The starting design is a 69-residue minibinder that lays its strands and loops against helices of a DUF5615 domain-containing protein from Cyanobacteriota. All structures and outcomes here are computed predictions, and none has been tested experimentally.

Target sequence, possibly one domain of the protein: MTIAALYTDEDMSALVATLLRARGLDITTVPEQATLGKTDREQLEFAASTRRRILTHNRVDFERLHLQYMEEDKQHSGIIVVPQKNAYEVAQRIGILVSALTIEEIRNQLLYA

Starting design: MARYRVIVLSADATEPDESAYVIATADAESIDEFIEEVEAEYGVEFRTQDGYSVAVDDEGNIFVVEEDR

Folding the sequences together gives this model.
């Protein structure tokens, strides 16, 4: 059974990544991938190319990017928008959502944790 | 001597805002002394992960030890 692979932008707390790894999820971050300085579109392209769901607090930017992808008939591995909360709540919101859905159910979707 | 706390994220939480809470707070001479006491009390083993002290129990509950600064 494949565990969902995740990618966070630089605005996500490092503690969130730690907590999700403790839950057994495969997660990586912008600093770890040396992708700092990429635009939001480039970050989504990177996440898609590595088959990772992108986790973000940036609802508006990623809603726009999702619509652009759909208009362009492009594929991504999922976008998960989560509100600005403390790291413990953020990690729990993400964990609950990804436990409830399969990789296929998340693919090409914009989801709200 | 510093003050430490342990926070638990429940494996079975269905509501994100009810799912993490402090279960113990104490003064200890070091984080390792506090961790040893928590390990004994809860039967878990902490590891350093990304600069945080984290443990997971058999039920999937996640424990985090922090200094209360």
């Amino acid at each position: 059974m494949t565990i969902a692979a995740l990618y966070t932008d630089e605005d996500m707390s490092a503690l969130v990544a730690t907590l999700l790894r403790a839950r057994g999820l495969d997660i990586t971050t912008v600093p770890e991938q040396a992708t700092l300085g990429k635009t939001d579109r480039e970050q989504l392209e990177f996440a898609a190319s590595t088959r990772r769901r992108i986790l973000t607090h940036n609802r508006v930017d990623f809603e726009r990017l999702h619509l652009q992808y759909m208009e362009e008939d492009k594929q991504h591995s999922g976008i998960i928008v989560v509100p600005q909360k403390n790291a413990y709540e953020v990690a729990q919101r993400i964990g609950i959502l990804v436990s409830a859905l399969t990789i296929e159910e998340i693919r090409n979707q914009l989801l709200y944790a | 001597m510093a003050r430490y706390r342990v926070i638990v994220l429940s494996a079975d939480a269905t509501e994100p805002d009810e799912s993490a809470y402090v279960i113990a707070t104490a003064d200890a001479e070091s984080i390792d002394e506090f961790i040893e006491e928590v390990e004994a009390e809860y039967g878990v083993e902490f590891r350093t992960q990304d600069g945080y002290s984290v443990a997971v129990d058999d039920e999937g509950n996640i424990f985090v030890v922090e200094e209360d600064r």

On one side, binder Q49, D50 and Y52 gather around target T18, with D50 forming a salt bridge to target R21, while V56 and I62 rest against target A22. On the other, binder I7, L9, V64 and E66 meet target Y88, and the loop from S10 to S19 runs along target Q92, R93 and I96. Each variant mutates the working design, the best binder up to that point.

## Variant 1: positions 19 and 52

The mutations are S to T at position 19, which hydrogen-bonds to target Q92, and Y to L at position 52, which lies against target L15 and T18. The prediction is impaired binding, and the working design stays. The variant has no reliable placement on the target, so its contacts cannot show which mutation is responsible.

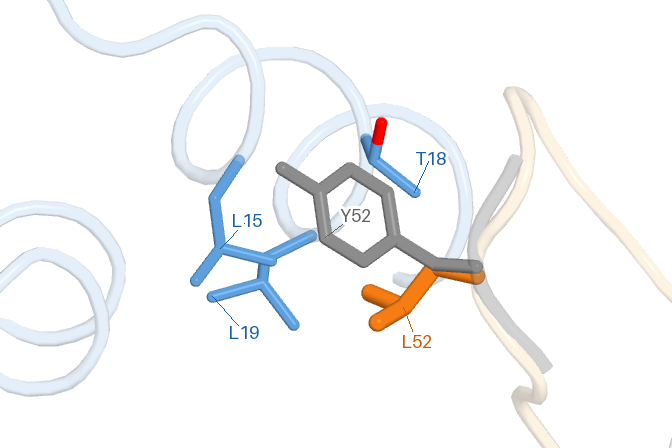
Y to L at position 52 near target L15, T18 and L19, with the old side chain gray, the new one orange and target residues blue. In every panel, a dashed line is a polar contact in that particular model; the text follows the consensus of the predictions, so the two can differ.

## Variant 2: position 13

The mutation is A to R at position 13, a loop residue that grazes target Q92 and I96. With it in place, the binder is predicted to outbind the working design and replaces it. R13 itself only brushes target Q92, but binder L9 and S10 gain backbone hydrogen bonds to target R23. The benefit may come indirectly, from how the loop settles.

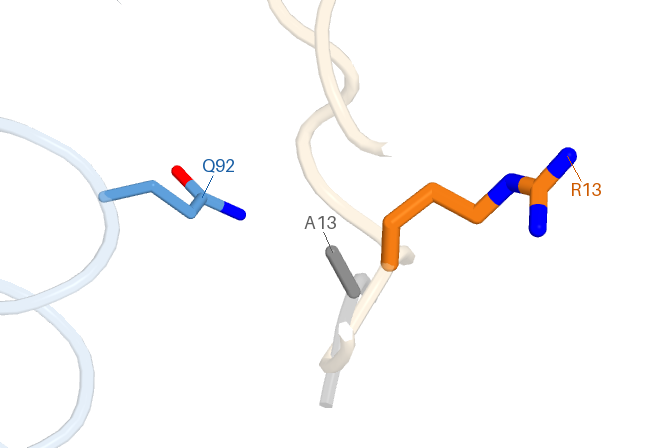
A to R at position 13, with target Q92.

## Variant 3: position 49

Binder Q49 rests against target T18 and hydrogen-bonds to its backbone. After Q to E at position 49, the predicted affinity is much lower, and the mutation is dropped. E49 hardly reaches target T18, and the new links to target R23 disappear. A likely cause is that glutamate, unlike glutamine, cannot donate a hydrogen bond to a backbone carbonyl.

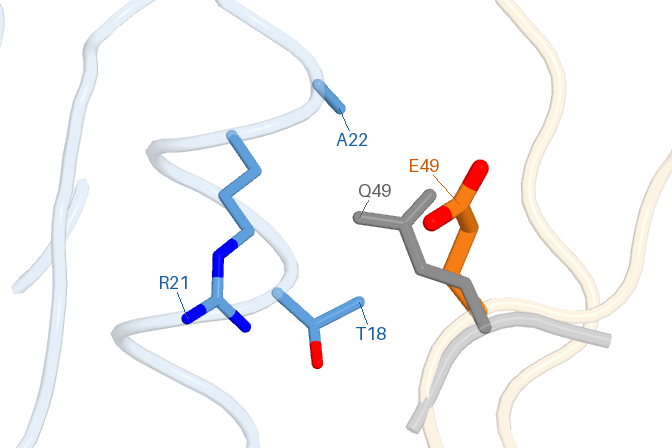
Q to E at position 49, with target T18, R21 and A22.

## Variant 4: positions 7 and 17

This variant combines I to T at position 7, which contacts target Y88, with D to E at position 17, which contacts target E89. It is predicted to bind tighter and becomes the working design. T7 still meets target Y88, E17 sits near the similarly charged target E89, and hydrogen bonds from binder L9, S19 and G60 are lost. These contacts do not explain the gain.

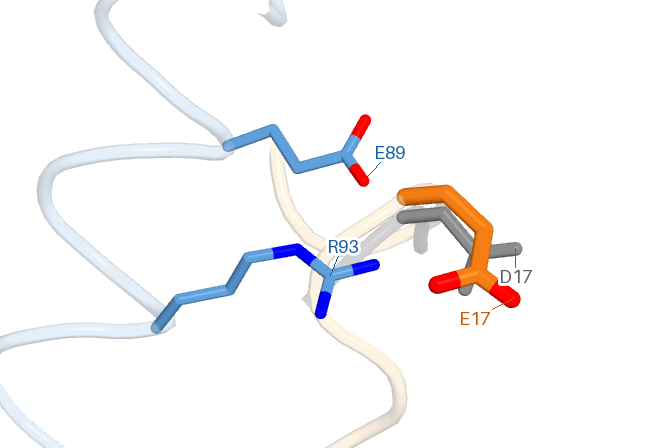
D to E at position 17, with target E89 and R93.

## Variant 5: positions 52 and 62

Here Y to F at position 52, beside target L15 and T18, accompanies I to T at position 62, which covers target L19, A22 and R23. The computed result is impaired binding, and neither is kept. F52 adds contact with target A14, whereas T62 nearly loses its neighbours and binder S10 loses its bond to target R23. The smaller, polar threonine may cover this patch poorly, though it is not tested alone.

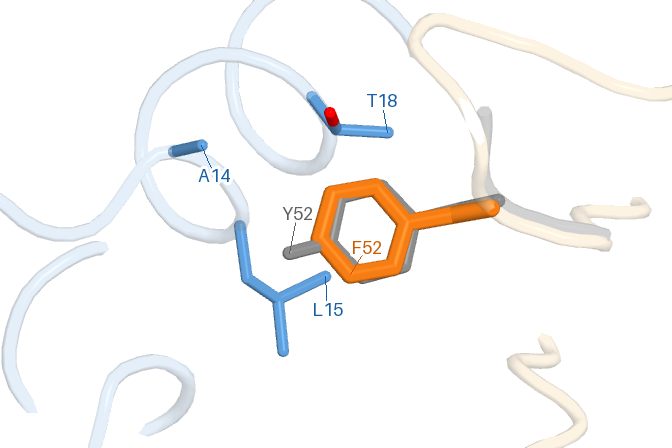
Y to F at position 52, with target A14, L15 and T18.

## Variant 6: position 13

In the working design, binder R13 now leans on target I96 and hydrogen-bonds to target S99. With R to A at position 13, the binder appears in the model to roughly match the working design, which retains R13. A13 makes a backbone hydrogen bond to target Q92 as binder D12 loses one. The arginine side chain seems dispensable in this background.

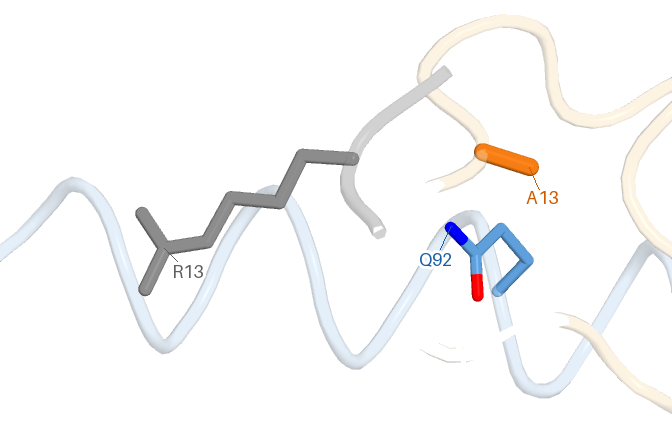
R to A at position 13 beside target Q92, with the old binder laid onto the new pose.

## Variant 7: position 52

The ring of binder Y52 spans target L15 and T18. After Y to T at position 52, the expected affinity is lower, so tyrosine stays. T52 reaches only target T18, which suggests that a short side chain leaves the hydrophobic target L15 uncovered.

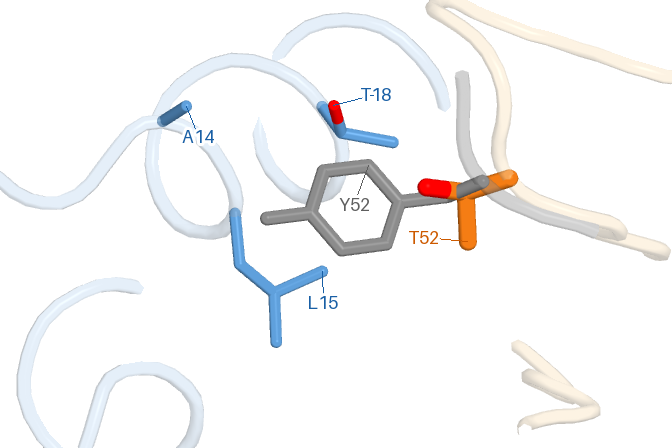
Y to T at position 52, with target A14, L15 and T18.

## Variant 8: positions 13 and 16

The mutations are R to Q at position 13, next to target I96 and S99, and P to H at position 16, which nestles against target Q92, R93 and I96. The variant is predicted to bind more weakly and is set aside. Q13 touches target Q92 and I96, but H16 finds no lasting partner. Since position 13 has just tolerated alanine, losing the compact, rigid proline is the likelier cause.

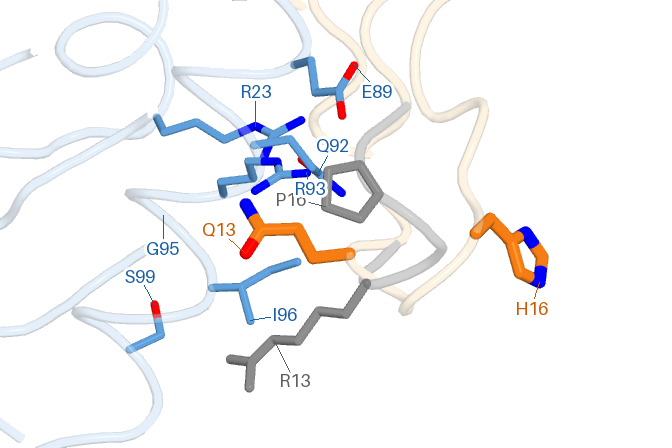
R to Q at position 13 and P to H at position 16, with target residues including Q92, R93 and I96.

## Variant 9: positions 11 and 52

This variant pairs A to P at position 11, which skims target R23, with Y to F at position 52, over target L15 and T18. The prediction is improved binding, and both are carried forward. The backbones of P11 and binder R13 now hydrogen-bond to target Q92, and F52 extends to target A14. Binder L9 and S10 release target R23, and L9 also leaves target Y88. Proline may stiffen the loop toward target Q92 while phenylalanine suits the nonpolar patch, but their shares cannot be separated.

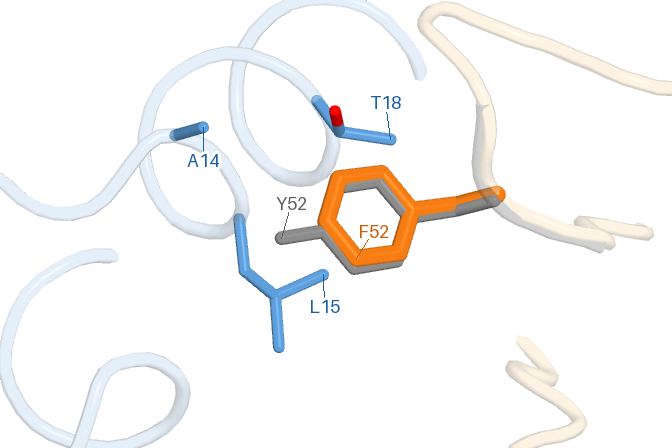
Y to F at position 52, with target A14, L15 and T18.

## Variant 10: positions 16 and 17

The mutations are P to H at position 16, against target Q92 and R93, and E to R at position 17, near target E89. With both in place, the binder is predicted to fall far short of the working design, which stands. H16 again has no stable contact, and R17 lies near the positive target R93. The loop shifts back toward target R23 and loses the bonds from P11 and R13 to target Q92. Proline loss and charge repulsion could both contribute.

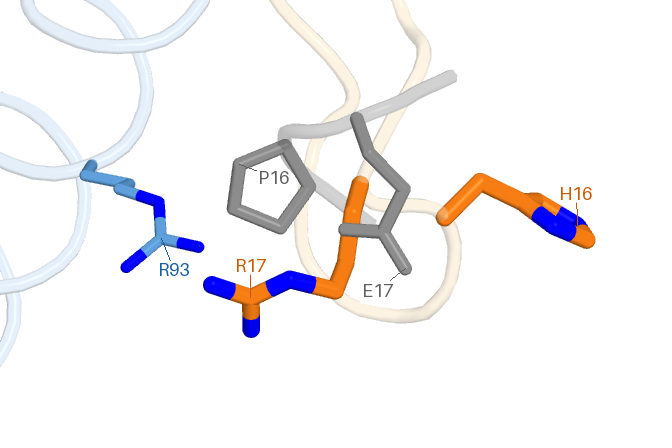
P to H at position 16 and E to R at position 17 beside target R93, with the old binder laid onto the new pose.

## Variant 11: position 7

Binder T7 sits against target Y88. After T to I at position 7, which restores the starting residue, the modelled affinity is lower, and threonine stays. I7 meets target Y88 too, so the contacts give no reason for the preference. The result does suggest that T7 contributed in variant 4.

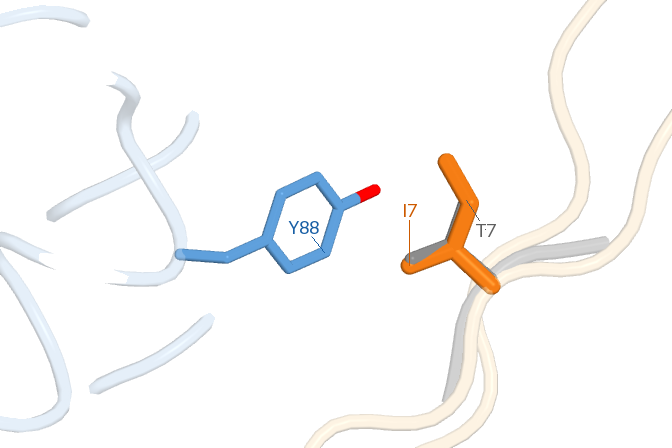
T to I at position 7, with target Y88.

## Variant 12: positions 49 and 52

Q to E at position 49, the partner of the target T18 backbone, comes with F to H at position 52, which covers target A14, L15 and T18. The variant is predicted to bind more weakly and is not kept. H52 still touches target A14 and L15 and hydrogen-bonds to target T18, but E49 and binder D50 lose their bonds to that residue. Given variant 3, glutamate is a plausible cause, while the effect of histidine is unresolved.

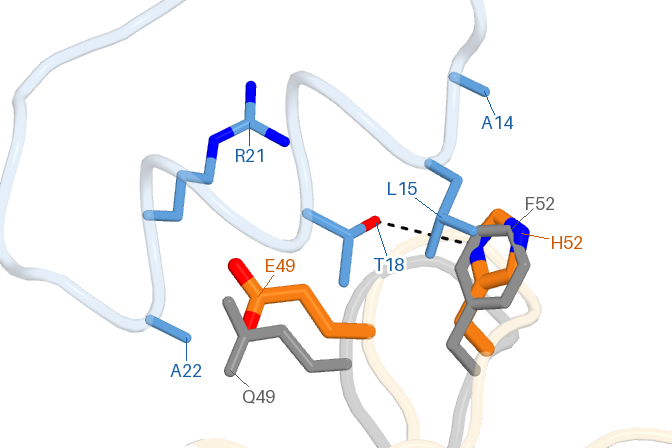
F to H at position 52 and Q to E at position 49, with target A14, L15, T18, R21 and A22.

## Variant 13: position 20

The mutation is A to G at position 20, a strand residue touching target Y88. The computed result is impaired binding, so alanine remains. G20 scarcely meets that ring, binder S19 moves against target Y88 and E89, and binder P11 and P16 lose hold of target Q92. The methyl group probably both fills space and steadies the adjoining loop.

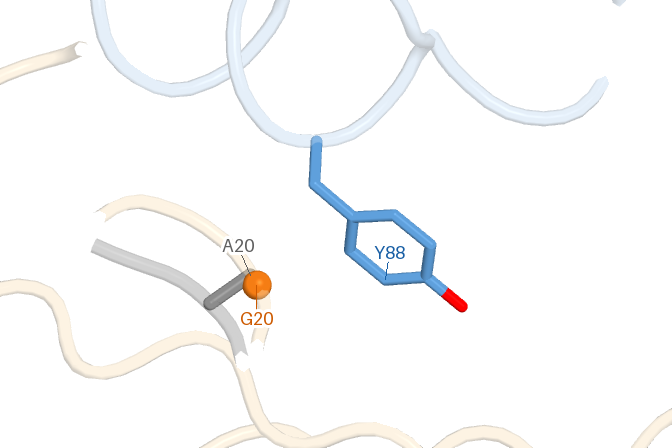
A to G at position 20, with target Y88.

## Variant 14: positions 52 and 54

The mutations are F to T at position 52, over target A14, L15 and T18, and V to Y at position 54, at the fringe of target T18 and A22. With these in place, the binder is expected to underperform the working design by a wide margin, and both are discarded. T52 retains only target T18. Y54 presses against target T18 and A22, while binder Q49 and D50 lose their hydrogen bonds to target T18. The added bulk may displace these anchors, compounding the loss of the ring at 52.

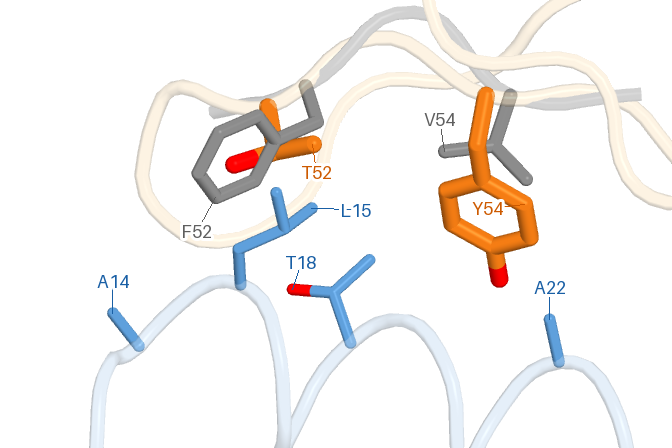
F to T at position 52 and V to Y at position 54, with target A14, L15, T18 and A22.

## Variant 15: positions 11 and 13

Binder P11 and R13 both bond to target Q92 through their backbones. After P to F at position 11 and R to L at position 13, the predicted affinity is far lower, and the working design is unchanged. F11 lies among target R23, A91, Q92 and G95, and L13 meets target I96, but the backbone bonds vanish and binder P16 leaves target R93. Added hydrophobic contact apparently cannot make up for the altered loop.

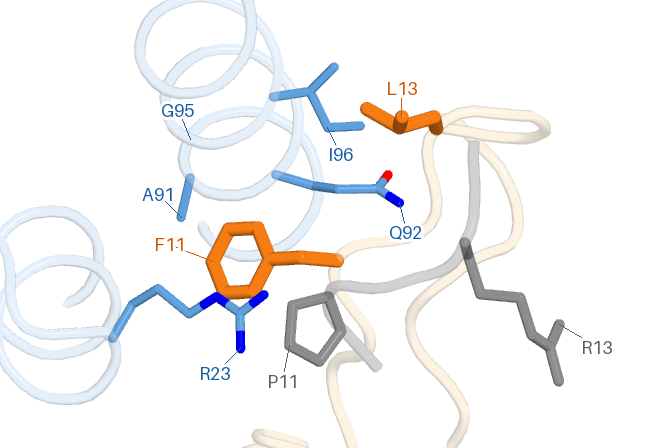
P to F at position 11 and R to L at position 13, with target R23, A91, Q92, G95 and I96.

## Variant 16: positions 49 and 62

This variant has Q to G at position 49, which bonds to target T18, and I to L at position 62, which rests against target A22 and R23. It is predicted to bind much more weakly and is dropped. No dependable binding arrangement emerges. Glycine removes the amide that held target T18, and leucine branches differently from isoleucine, so either could be responsible.

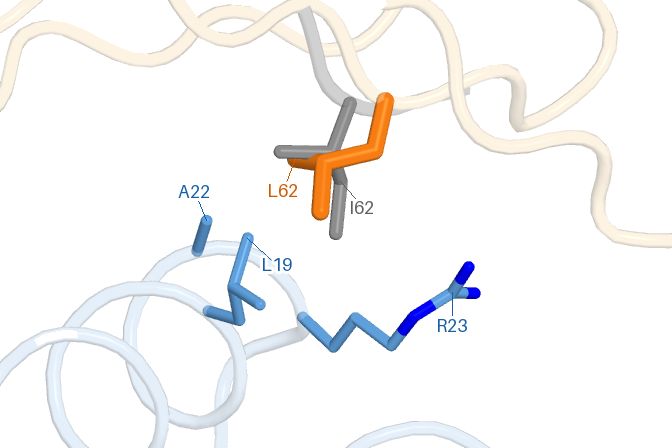
I to L at position 62, with target L19, A22 and R23.

## Variant 17: positions 52 and 64

The mutations are F to L at position 52, against target A14, L15 and T18, and V to M at position 64, against target Y88. The prediction is severely impaired binding, and neither is retained. As with leucine at 52 in variant 1, the binder's placement is uncertain. This hints that a flat ring fits better there, although leucine is never tested alone.

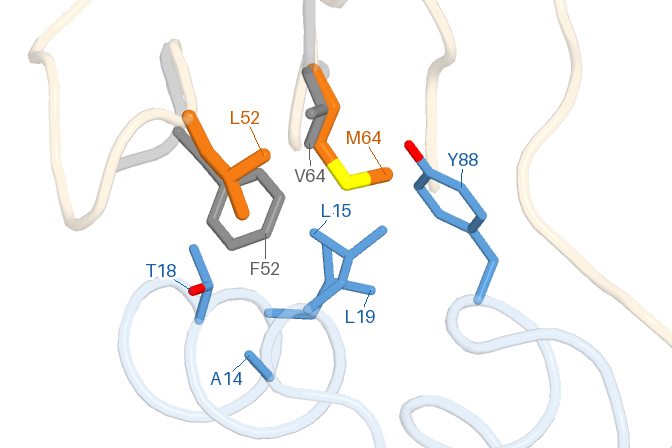
F to L at position 52 and V to M at position 64 with target A14, L15, T18, L19 and Y88, the variant laid onto the earlier design's pose.

## Variant 18: position 19

Binder S19 lies against target Q92. With S to R at position 19, the binder is predicted to trail the working design badly, so serine stays. R19 makes only glancing contact with target Q92, and binder P11, R13 and P16 all lose their hold on it. A side chain larger than serine may disturb the loop's fit, which would also be consistent with variant 1.

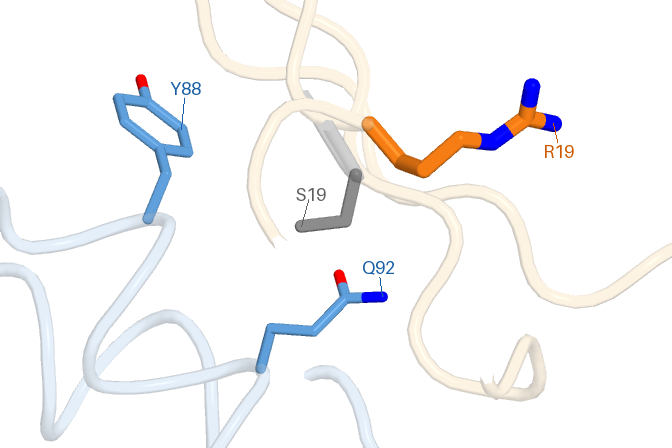
S to R at position 19, with target Y88 and Q92.

## Variant 19: positions 52 and 62

F to P at position 52, over target A14, L15 and T18, is combined with I to L at position 62, beside target A22 and R23. After these mutations, the computed affinity is much lower, and both are rejected. The binder finds no well-defined position. Proline removes the ring and probably disrupts the strand, but leucine at 62 also featured in variant 16 and may share the responsibility.

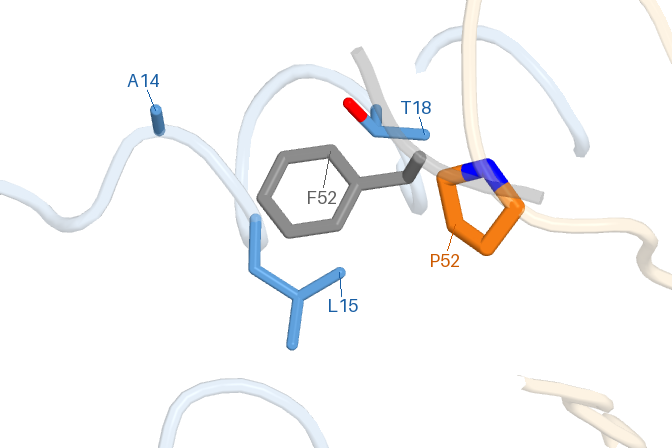
F to P at position 52, with target A14, L15 and T18.

## The final design and what the target favors

The best design overall is variant 9, which is predicted to bind far better than the start and has a confidently modelled interface. It carries I to T at position 7, A to P at 11, A to R at 13, D to E at 17 and Y to F at 52.

Final design: MARYRVTVLSPDRTEPEESAYVIATADAESIDEFIEEVEAEYGVEFRTQDGFSVAVDDEGNIFVVEEDR

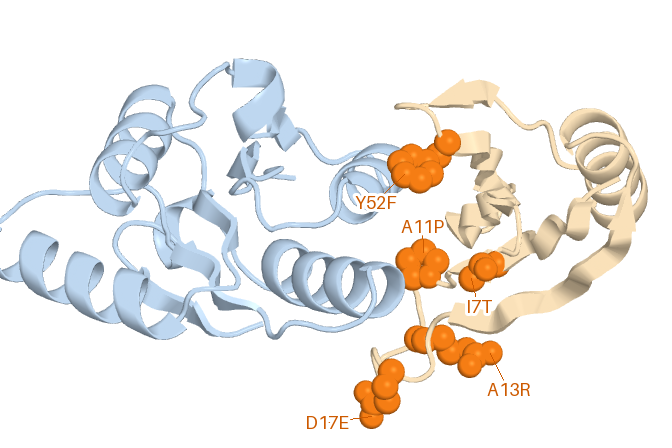
The final complex, with the target pale blue, the binder pale orange and side chains that differ from the start as orange spheres.

Around target T18, the predictions favor a hydrogen-bonding amide at binder position 49 and an aromatic ring, F or Y, at 52 to cover target L15. Binder D50, never mutated, bonds to target T18 and R21. Isoleucine at 62 against target A22 and R23 fares better than T or L, though only in paired mutations.

At target Q92, the predictions favor a loop that offers its backbone, with prolines at binder positions 11 and 16 and a small serine at 19. The side chain at 13 seems less critical. Against target Y88, they favor threonine at binder position 7 and alanine at 20, alongside the original V64 and E66.

The predictions argue against glutamate at 49, a short side chain at 52, arginine at 19 and glycine at 20. Paired mutations also caution against nonaromatic replacements at 52 and added bulk at 11, 16 or 54. Extra contact is not favored when it costs the hydrogen bonds to target T18 or Q92.